# Side-chain replacements in a minibinder against a Lentzea DinB family protein

The target is a DinB family protein from Lentzea: MTMELNDLLHELNDQRRTFRVTMRGLTAAEAVKRTTVSELTLGGLLKHLTWCERGWTHILTEQPLPPPGMLDFDQYTWTGNDFGELLASYDEAVRATDEAVRTASLDKLVPLPSAPWDQDPQPMSIRRIVLHLIRETAQHAGHADILRETLDGQSTTASLYE

The starting binder has 82 residues: RLAELSPEDRATFDRLGAEAARIMDENAGADDKEAVYEEMAELFRENPDFMRRLIALLGPGMSLGDIAFQMYQNYKRKQRAQ

Predicted structure:
């Protein structure tokens, strides 16, 4: 594993841990609440990031396109009643991505799924996929931090050290 | 980046947001995800030049679902402001 790959995975895992802390002690009822002017909920963010992990791992390992869940337009909305199952799904998806990325070549180009506006998309490097996962996770960790603080006053910084 | 939309493209974004919100609200919890996908995809397919400009602003890696959620969120926010 190259130094670059190790650094990228370290950063991605730091963002995942920061995000995951916002979910500590959260109930299913709390996970579906809208607590800001945004439509985002904590459960929705967890669902979305789970699909991000699964979808991009499917792509970077060159499994047949499209990735599962690409057809799911409600990926930012979680309405289930088993939040523990959603958490377990996220934790498993993260582990699967790490396993796939550890043996990847960052320079390798992989095909992307087609879209209505782009029937022949340009391939993307695995480096760009990992950077995209870092960006998605960090951005939504910031969203989740604010949503959680608004919900019950819990601060991500304090939670990281408890 | 959405702030960079022309007034005409912003009006299109708002109009498509109302339609996307209808599709999402009417199909909440639907078992046939493919049918919902095709309805949403047709909405975007009918506006190809707008979609190309929007994707150029948002960048690669945006899924159809990501775009639909942005439109949905914009529509709901505007509904609350009224």
């Amino acid at each position: 594993m190259t130094m670059e790959l190790n650094d990228l995975l370290h950063e991605l895992n730091d963002q995942r841990r920061t995000f995951r802390v916002t979910m500590r002690g959260l109930t299913a009822a709390e996970a579906v609440k809208r607590t800001t002017v945004s439509e985002l909920t904590l459960g929705g963010l967890l669902k979305h990031l789970t699909w991000c992990e699964r979808g991009w791992t499917h792509i970077l390992t060159e499994q047949p396109l499209p990735p599962p869940g690409m057809l799911d337009f409600d990926q930012y909305t979680w309405t289930g009643n088993d939040f523990g199952e959603l958490l377990a799904s996220y934790d498993e998806a993260v582990r699967a991505t790490d396993e796939a990325v550890r043996t990847a070549s960052l320079d390798k180009l992989v095909p992307l799924p087609s879209a209505p506006w782009d029937q022949d998309p340009q391939p993307m490097s695995i480096r760009r996929i990992v950077l995209h996962l870092i960006r998605e996770t960090a951005q939504h960790a910031g969203h989740a931090d604010i949503l959680r603080e608004t919900l019950d006053g819990q601060s991500t910084t304090a939670s990281l050290y408890e | 980046r959405l702030a960079e939309l022309s007034p005409e493209d912003r009006a299109t974004f708002d109009r498509l947001g109302a339609e996307a919100a209808r599709i999402m609200d009417e199909n909440a919890g639907a078992d046939d995800k493919e049918a919902v996908y095709e309805e949403m995809a047709e909405l975007f397919r009918e506006n190809p030049d707008f979609m190309r400009r929007l994707i150029a602003l948002l960048g690669p890696g945006m899924s159809l679902g990501d775009i639909a959620f942005q439109m949905y969120q914009n529509y709901k926010r505007k509904q609350r402001a009224q």

All structures and binding effects described here are predicted by computation rather than measured in the laboratory.

## Round 1: K33M, E34D and F44L

With K33M, E34D and F44L, the binder is predicted to hold the target less firmly than the starting design does. Originally, binder K33 forms salt bridges with target D72 and D74, E34 rests against target L71, and F44 grazes target W117. Methionine cannot keep those bridges, a possible cause, but the variant has no reliable bound model.

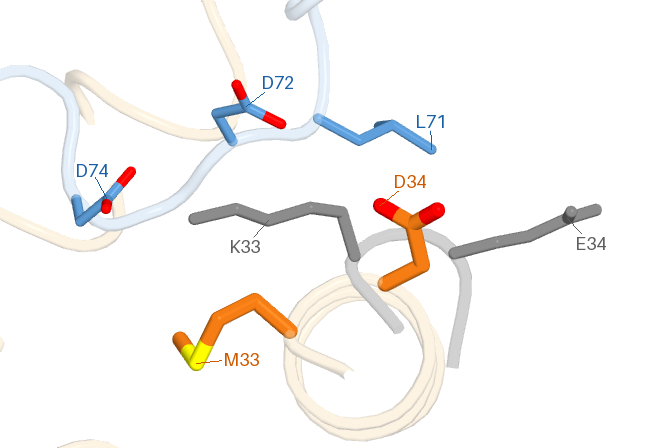
K33M and E34D near target L71, D72 and D74, with old side chains gray, new ones orange and target residues blue. Only one of the repeated predictions is pictured each time, with dashes for its possible hydrogen bonds; the text counts only contacts that most of the models share.

## Round 2: F69Y

Variant F69Y has lower predicted affinity than the best design so far. Binder F69, in helix 4, lies against target E39, L40 and Y76. The added hydroxyl may be hard to accommodate there, although the tyrosine cannot be placed with confidence.

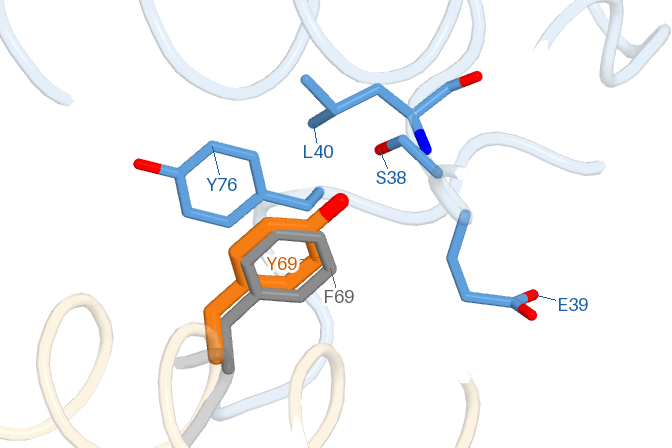
F69Y beside target S38, E39, L40 and Y76.

## Round 3: I55A

Bearing I55A, the binder is expected to bind with about the same strength. Both side chains contact target W117 from helix 3, suggesting that isoleucine's bulk is dispensable. The replacement is not carried forward.

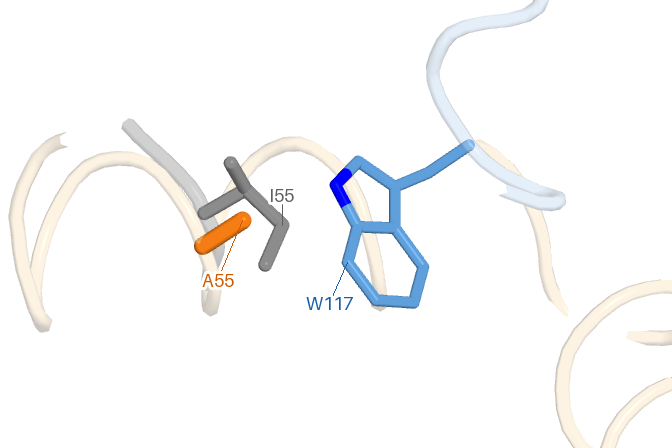
I55A beside target W117.

## Round 4: A30P, K33Q and Q73R

The effect of A30P, K33Q and Q73R is a looser predicted hold. Binder A30, in a loop, has no lasting target contact, whereas Q73 hydrogen-bonds to target S38 and the E39 backbone. Position 33 also loses its charge, but the new complex is too uncertain to separate these effects.

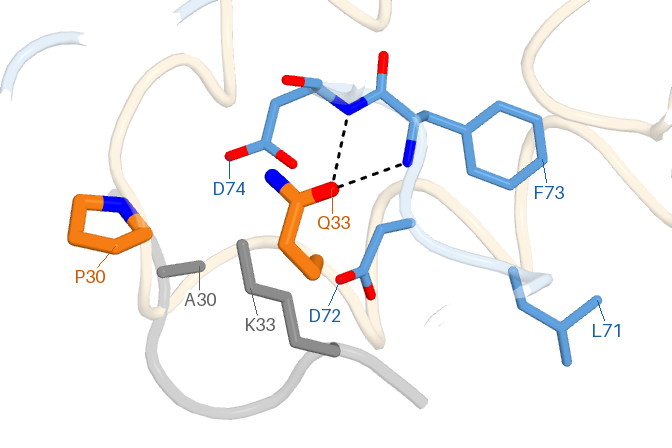
K33Q and A30P with target L71, D72, F73 and D74.

## Round 5: E34V, F44Y, I67Y and F69K

With E34V, F44Y, I67Y and F69K, the modelled binder holds the target far less firmly. No dependable arrangement emerges. Lysine removes the ring lying against target L40 and Y76, while tyrosine may crowd the contact between binder I67 and target W117; either could contribute.

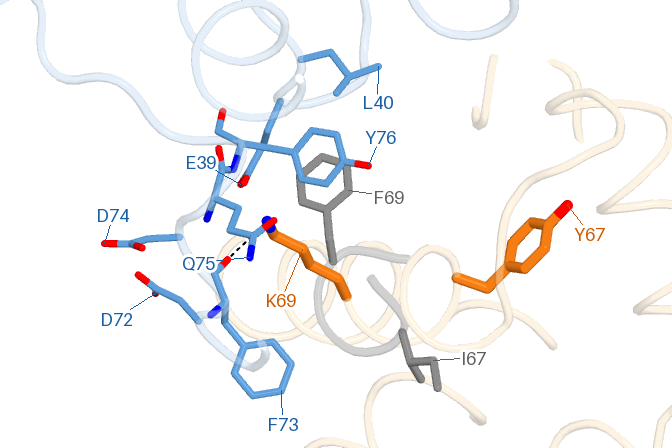
F69K and I67Y with target residues including E39, L40, F73 and Y76.

## Round 6: Y37F, D66Q and R80Q

For variant Y37F, D66Q and R80Q, computed affinity is far lower. Beforehand, binder Y37 touches target L71 and F73, D66 hydrogen-bonds to target Y76, and R80 pairs with target E39. Each replacement removes a hydroxyl or a charge, but without a trustworthy structure the cause remains open.

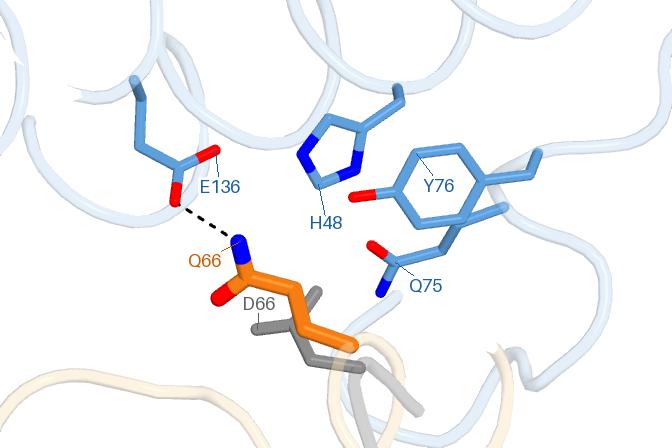
D66Q among target H48, Q75, Y76 and E136.

## Round 7: K33H, D66N and K76R

Carrying K33H, D66N and K76R, the binder is predicted to bind far less strongly. Its placement is uncertain, including whether arginine keeps binder K76's contact with target E39. Largely neutral histidine would weaken pairing with target D72 and D74, and asparagine may accept the hydrogen bond from target Y76 less well.

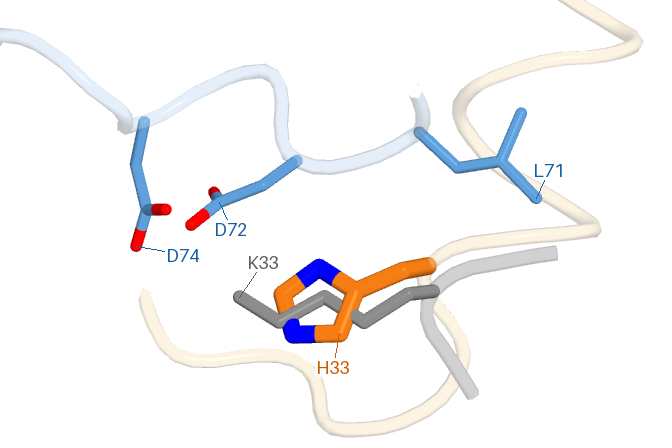
K33H near target L71, D72 and D74.

## Round 8: R80Y

The replacement R80Y loosens the predicted hold. Binder R80 forms a salt bridge with target E39 while sitting near the like-charged target R34. Losing the attraction may outweigh relieving the repulsion, though no reliable model shows where tyrosine goes.

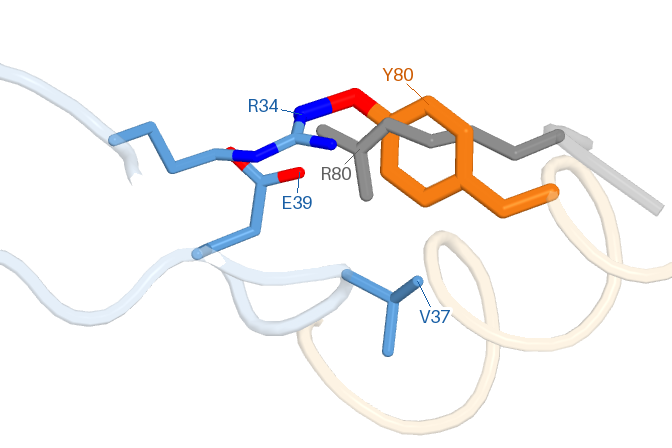
R80Y near target R34, V37 and E39.

## Round 9: I55S

With I55S, the binder is predicted to hold the target more firmly. Serine still touches target W117, while binder F44 now packs against that tryptophan and binder R52 hydrogen-bonds to its backbone. Since alanine brings no gain, small size alone seems insufficient, and the hydroxyl may matter. This becomes the best design so far.

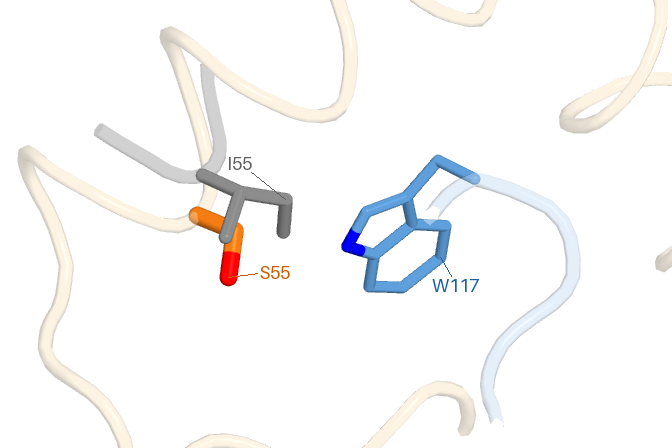
I55S beside target W117.

## Round 10: K33I, E34Y, S63I and R80S

Variant K33I, E34Y, S63I and R80S has far lower predicted affinity. Serine cannot reproduce binder R80's salt bridge to target E39 and probably cannot reach the target V37 backbone. The other replacements put more hydrophobic groups near target D72, L71 and Q75. No clear binding mode emerges to distinguish these causes.

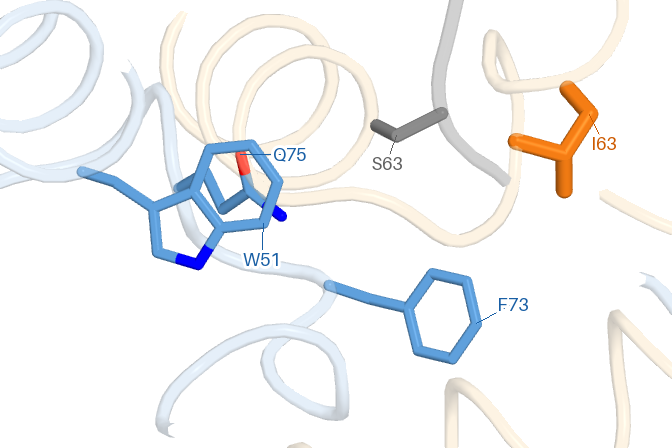
S63I, laid onto the earlier design's pose, near target W51, F73 and Q75.

## Round 11: G65N

Bearing G65N, the binder binds with essentially unchanged computed strength. Asparagine, in helix 4, leans on target F73, which glycine only brushes. The added contact brings no evident benefit, and glycine stays.

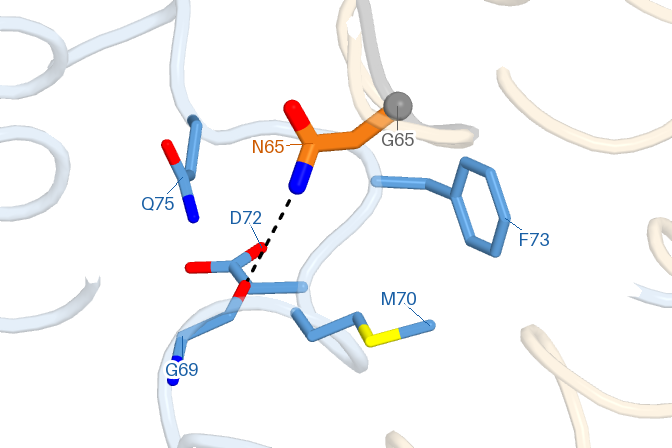
G65N with target residues including F73 and Q75.

## Round 12: K33Q, A35R and Y72R

Together, K33Q, A35R and Y72R leave the predicted hold about the same. Binder Q33 hydrogen-bonds to the backbone of target F73 and D74, R72 forms a salt bridge with target E39, and R35 makes no steady contact. Elsewhere, binder M24, V36 and P60 gain packing while Y37, F69 and Q73 lose some, so the changes may cancel. The set is not kept.

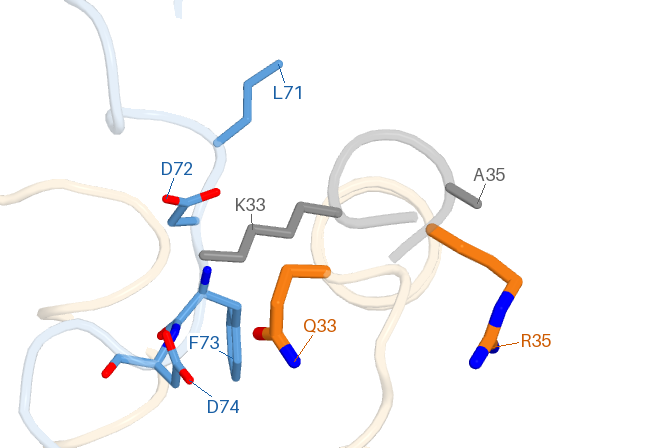
K33Q and A35R with target L71, D72, F73 and D74.

## Round 13: P60V, L64G and D66L

With P60V, L64G and D66L, the binder is expected to hold the target far less firmly. Glycine removes the side chain that binder L64 sets against target F73, P116 and W117, and leucine at 66 cannot hydrogen-bond to target Y76. Binder P60 only skims the target beforehand. The bound arrangement is unresolved, and no replacement can be singled out.

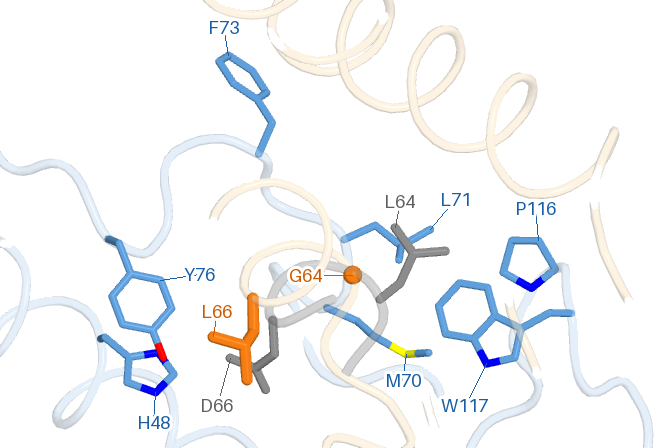
L64G and D66L with target residues including F73, Y76, P116 and W117.

## Round 14: A20I, K33Q, F69W and Y72R

For variant A20I, K33Q, F69W and Y72R, predicted affinity is higher. Binder W69 offers a larger ring system to target E39, L40 and Y76, R72 pairs with target E39, and Q33 meets target D72 and F73. Binder I20 has no steady contact, but M24 gains one with target F73 and R45 with target P116, while R80 loses its salt bridge.

Comparison with round 12 points toward F69W or A20I without isolating either. All four replacements join I55S in the best design so far.

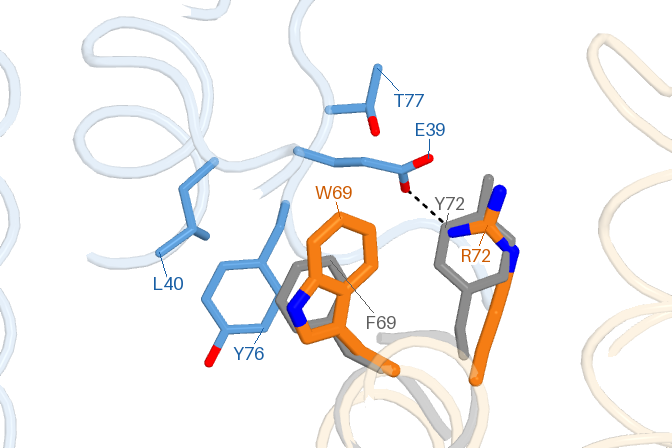
F69W and Y72R beside target E39, L40, Y76 and T77.

## Round 15: M51I, L64F and D66T

Carrying M51I, L64F and D66T, the binder is predicted to bind far less strongly. Binder M51 and L64 both adjoin target W117, where branching or extra bulk may fit poorly, and threonine may miss target Y76. The variant cannot be positioned reliably, so these remain inferences.

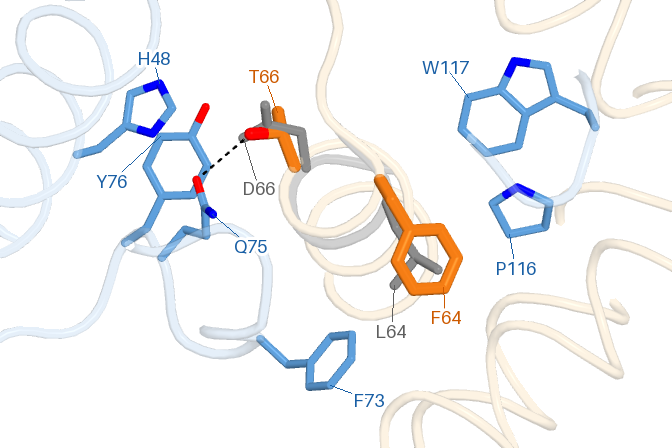
L64F and D66T with target residues including Y76, P116 and W117.

## Round 16: W69M

The replacement W69M makes the computed hold far looser. Methionine retains contact with target Y76 but loses E39 and L40. Binder R45 also leaves target P116, and binder Q73 loses its hydrogen bond to target E39. A flexible, narrow side chain apparently cannot cover the surface that tryptophan spans.

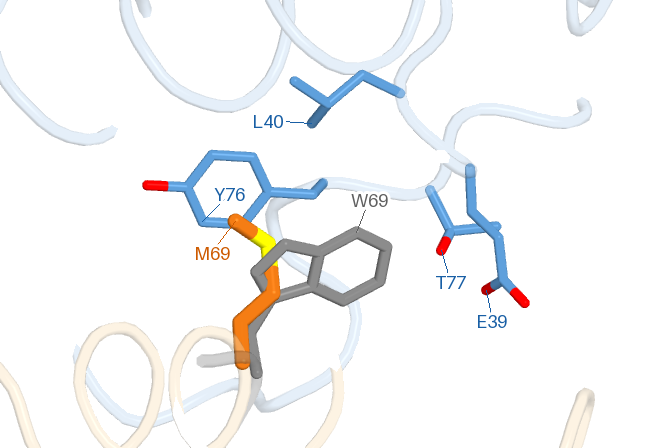
W69M beside target E39, L40, Y76 and T77.

## Round 17: R1Q, A35R and Q73R

With R1Q, A35R and Q73R, the modelled binder holds the target more firmly. R1Q removes a positive charge near target R135, which may ease repulsion. However, binder R35 has no steady partner, and R73 gives up a hydrogen bond to target E39 and merely grazes target S38, so the contacts explain little of the gain. All three are carried forward.

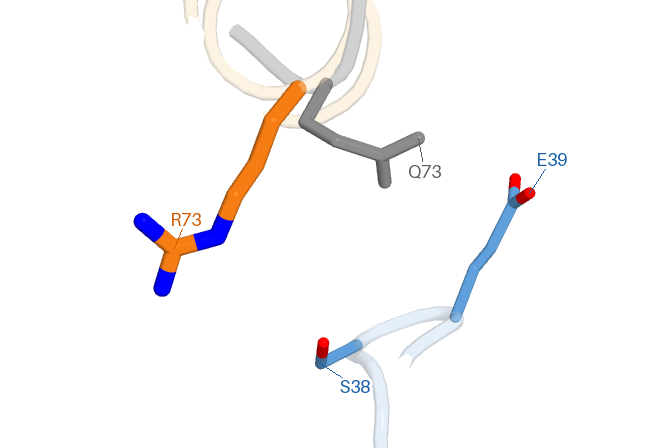
Q73R near target S38 and E39.

## Round 18: M24L, R52A, D66Q and R72H

Variant M24L, R52A, D66Q and R72H has far lower predicted affinity. Binder L24 loses target F73, A52 loses the hydrogen bond to the target W117 backbone, and H72 loses the salt bridge with target E39. Binder Q66 trades its bond to target Y76 for packing against target H48 and Q75. New bridges from binder K76 and R80 to target E39 apparently cannot compensate.

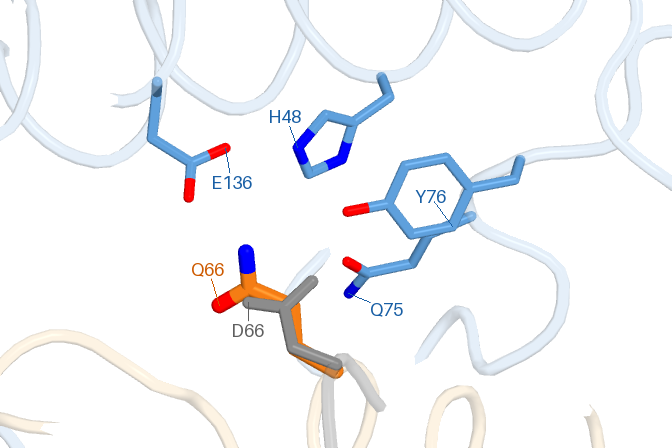
D66Q among target H48, Q75, Y76 and E136.

## The final design: R1Q, A20I, K33Q, A35R, I55S, F69W, Y72R and Q73R

The best design overall comes from round 17 and includes the replacements kept in rounds 9 and 14. Its interface is modelled with confidence, and its predicted binding is far better than that of the starting design.

Its sequence is: QLAELSPEDRATFDRLGAEIARIMDENAGADDQERVYEEMAELFRENPDFMRRLSALLGPGMSLGDIAWQMRRNYKRKQRAQ

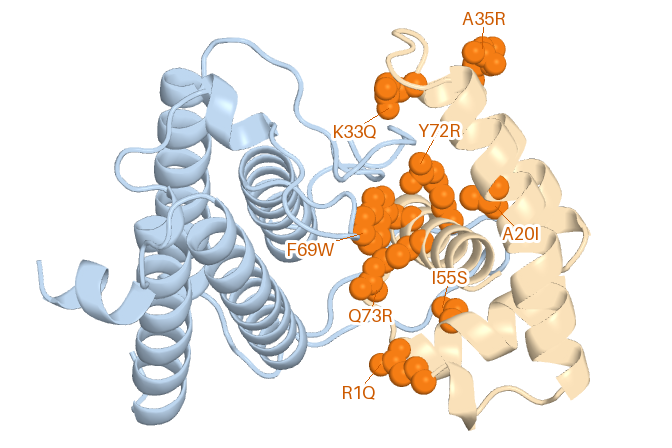
The final complex, with the target pale blue, the binder pale orange and side chains that differ from the start as orange spheres.

## What the target wants from a binder

The predictions favor packing around two aromatic residues in the target's loops. Target F73 is met by binder M24, V36, Y37 and M40, with binder Q33 bonding to the backbone there. Target W117 is met by the hydrophobic binder residues F44, M51, L64 and I67, together with R52, which bonds to its backbone, and a small, polar serine at 55, which also hydrogen-bonds to it in the final model.

On binder helix 4, the predictions favor aspartate at 66 for target Y76 and a broad aromatic side chain at 69, tryptophan in the best design, for target L40 and Y76. Arginine at 72 complements target E39, though its benefit is never isolated.

They disfavor tyrosine or methionine at binder position 69 and tyrosine at 80. Replacing binder L64 or D66 also looks risky: every variant that does so is predicted to bind far more weakly, although each carries other replacements too.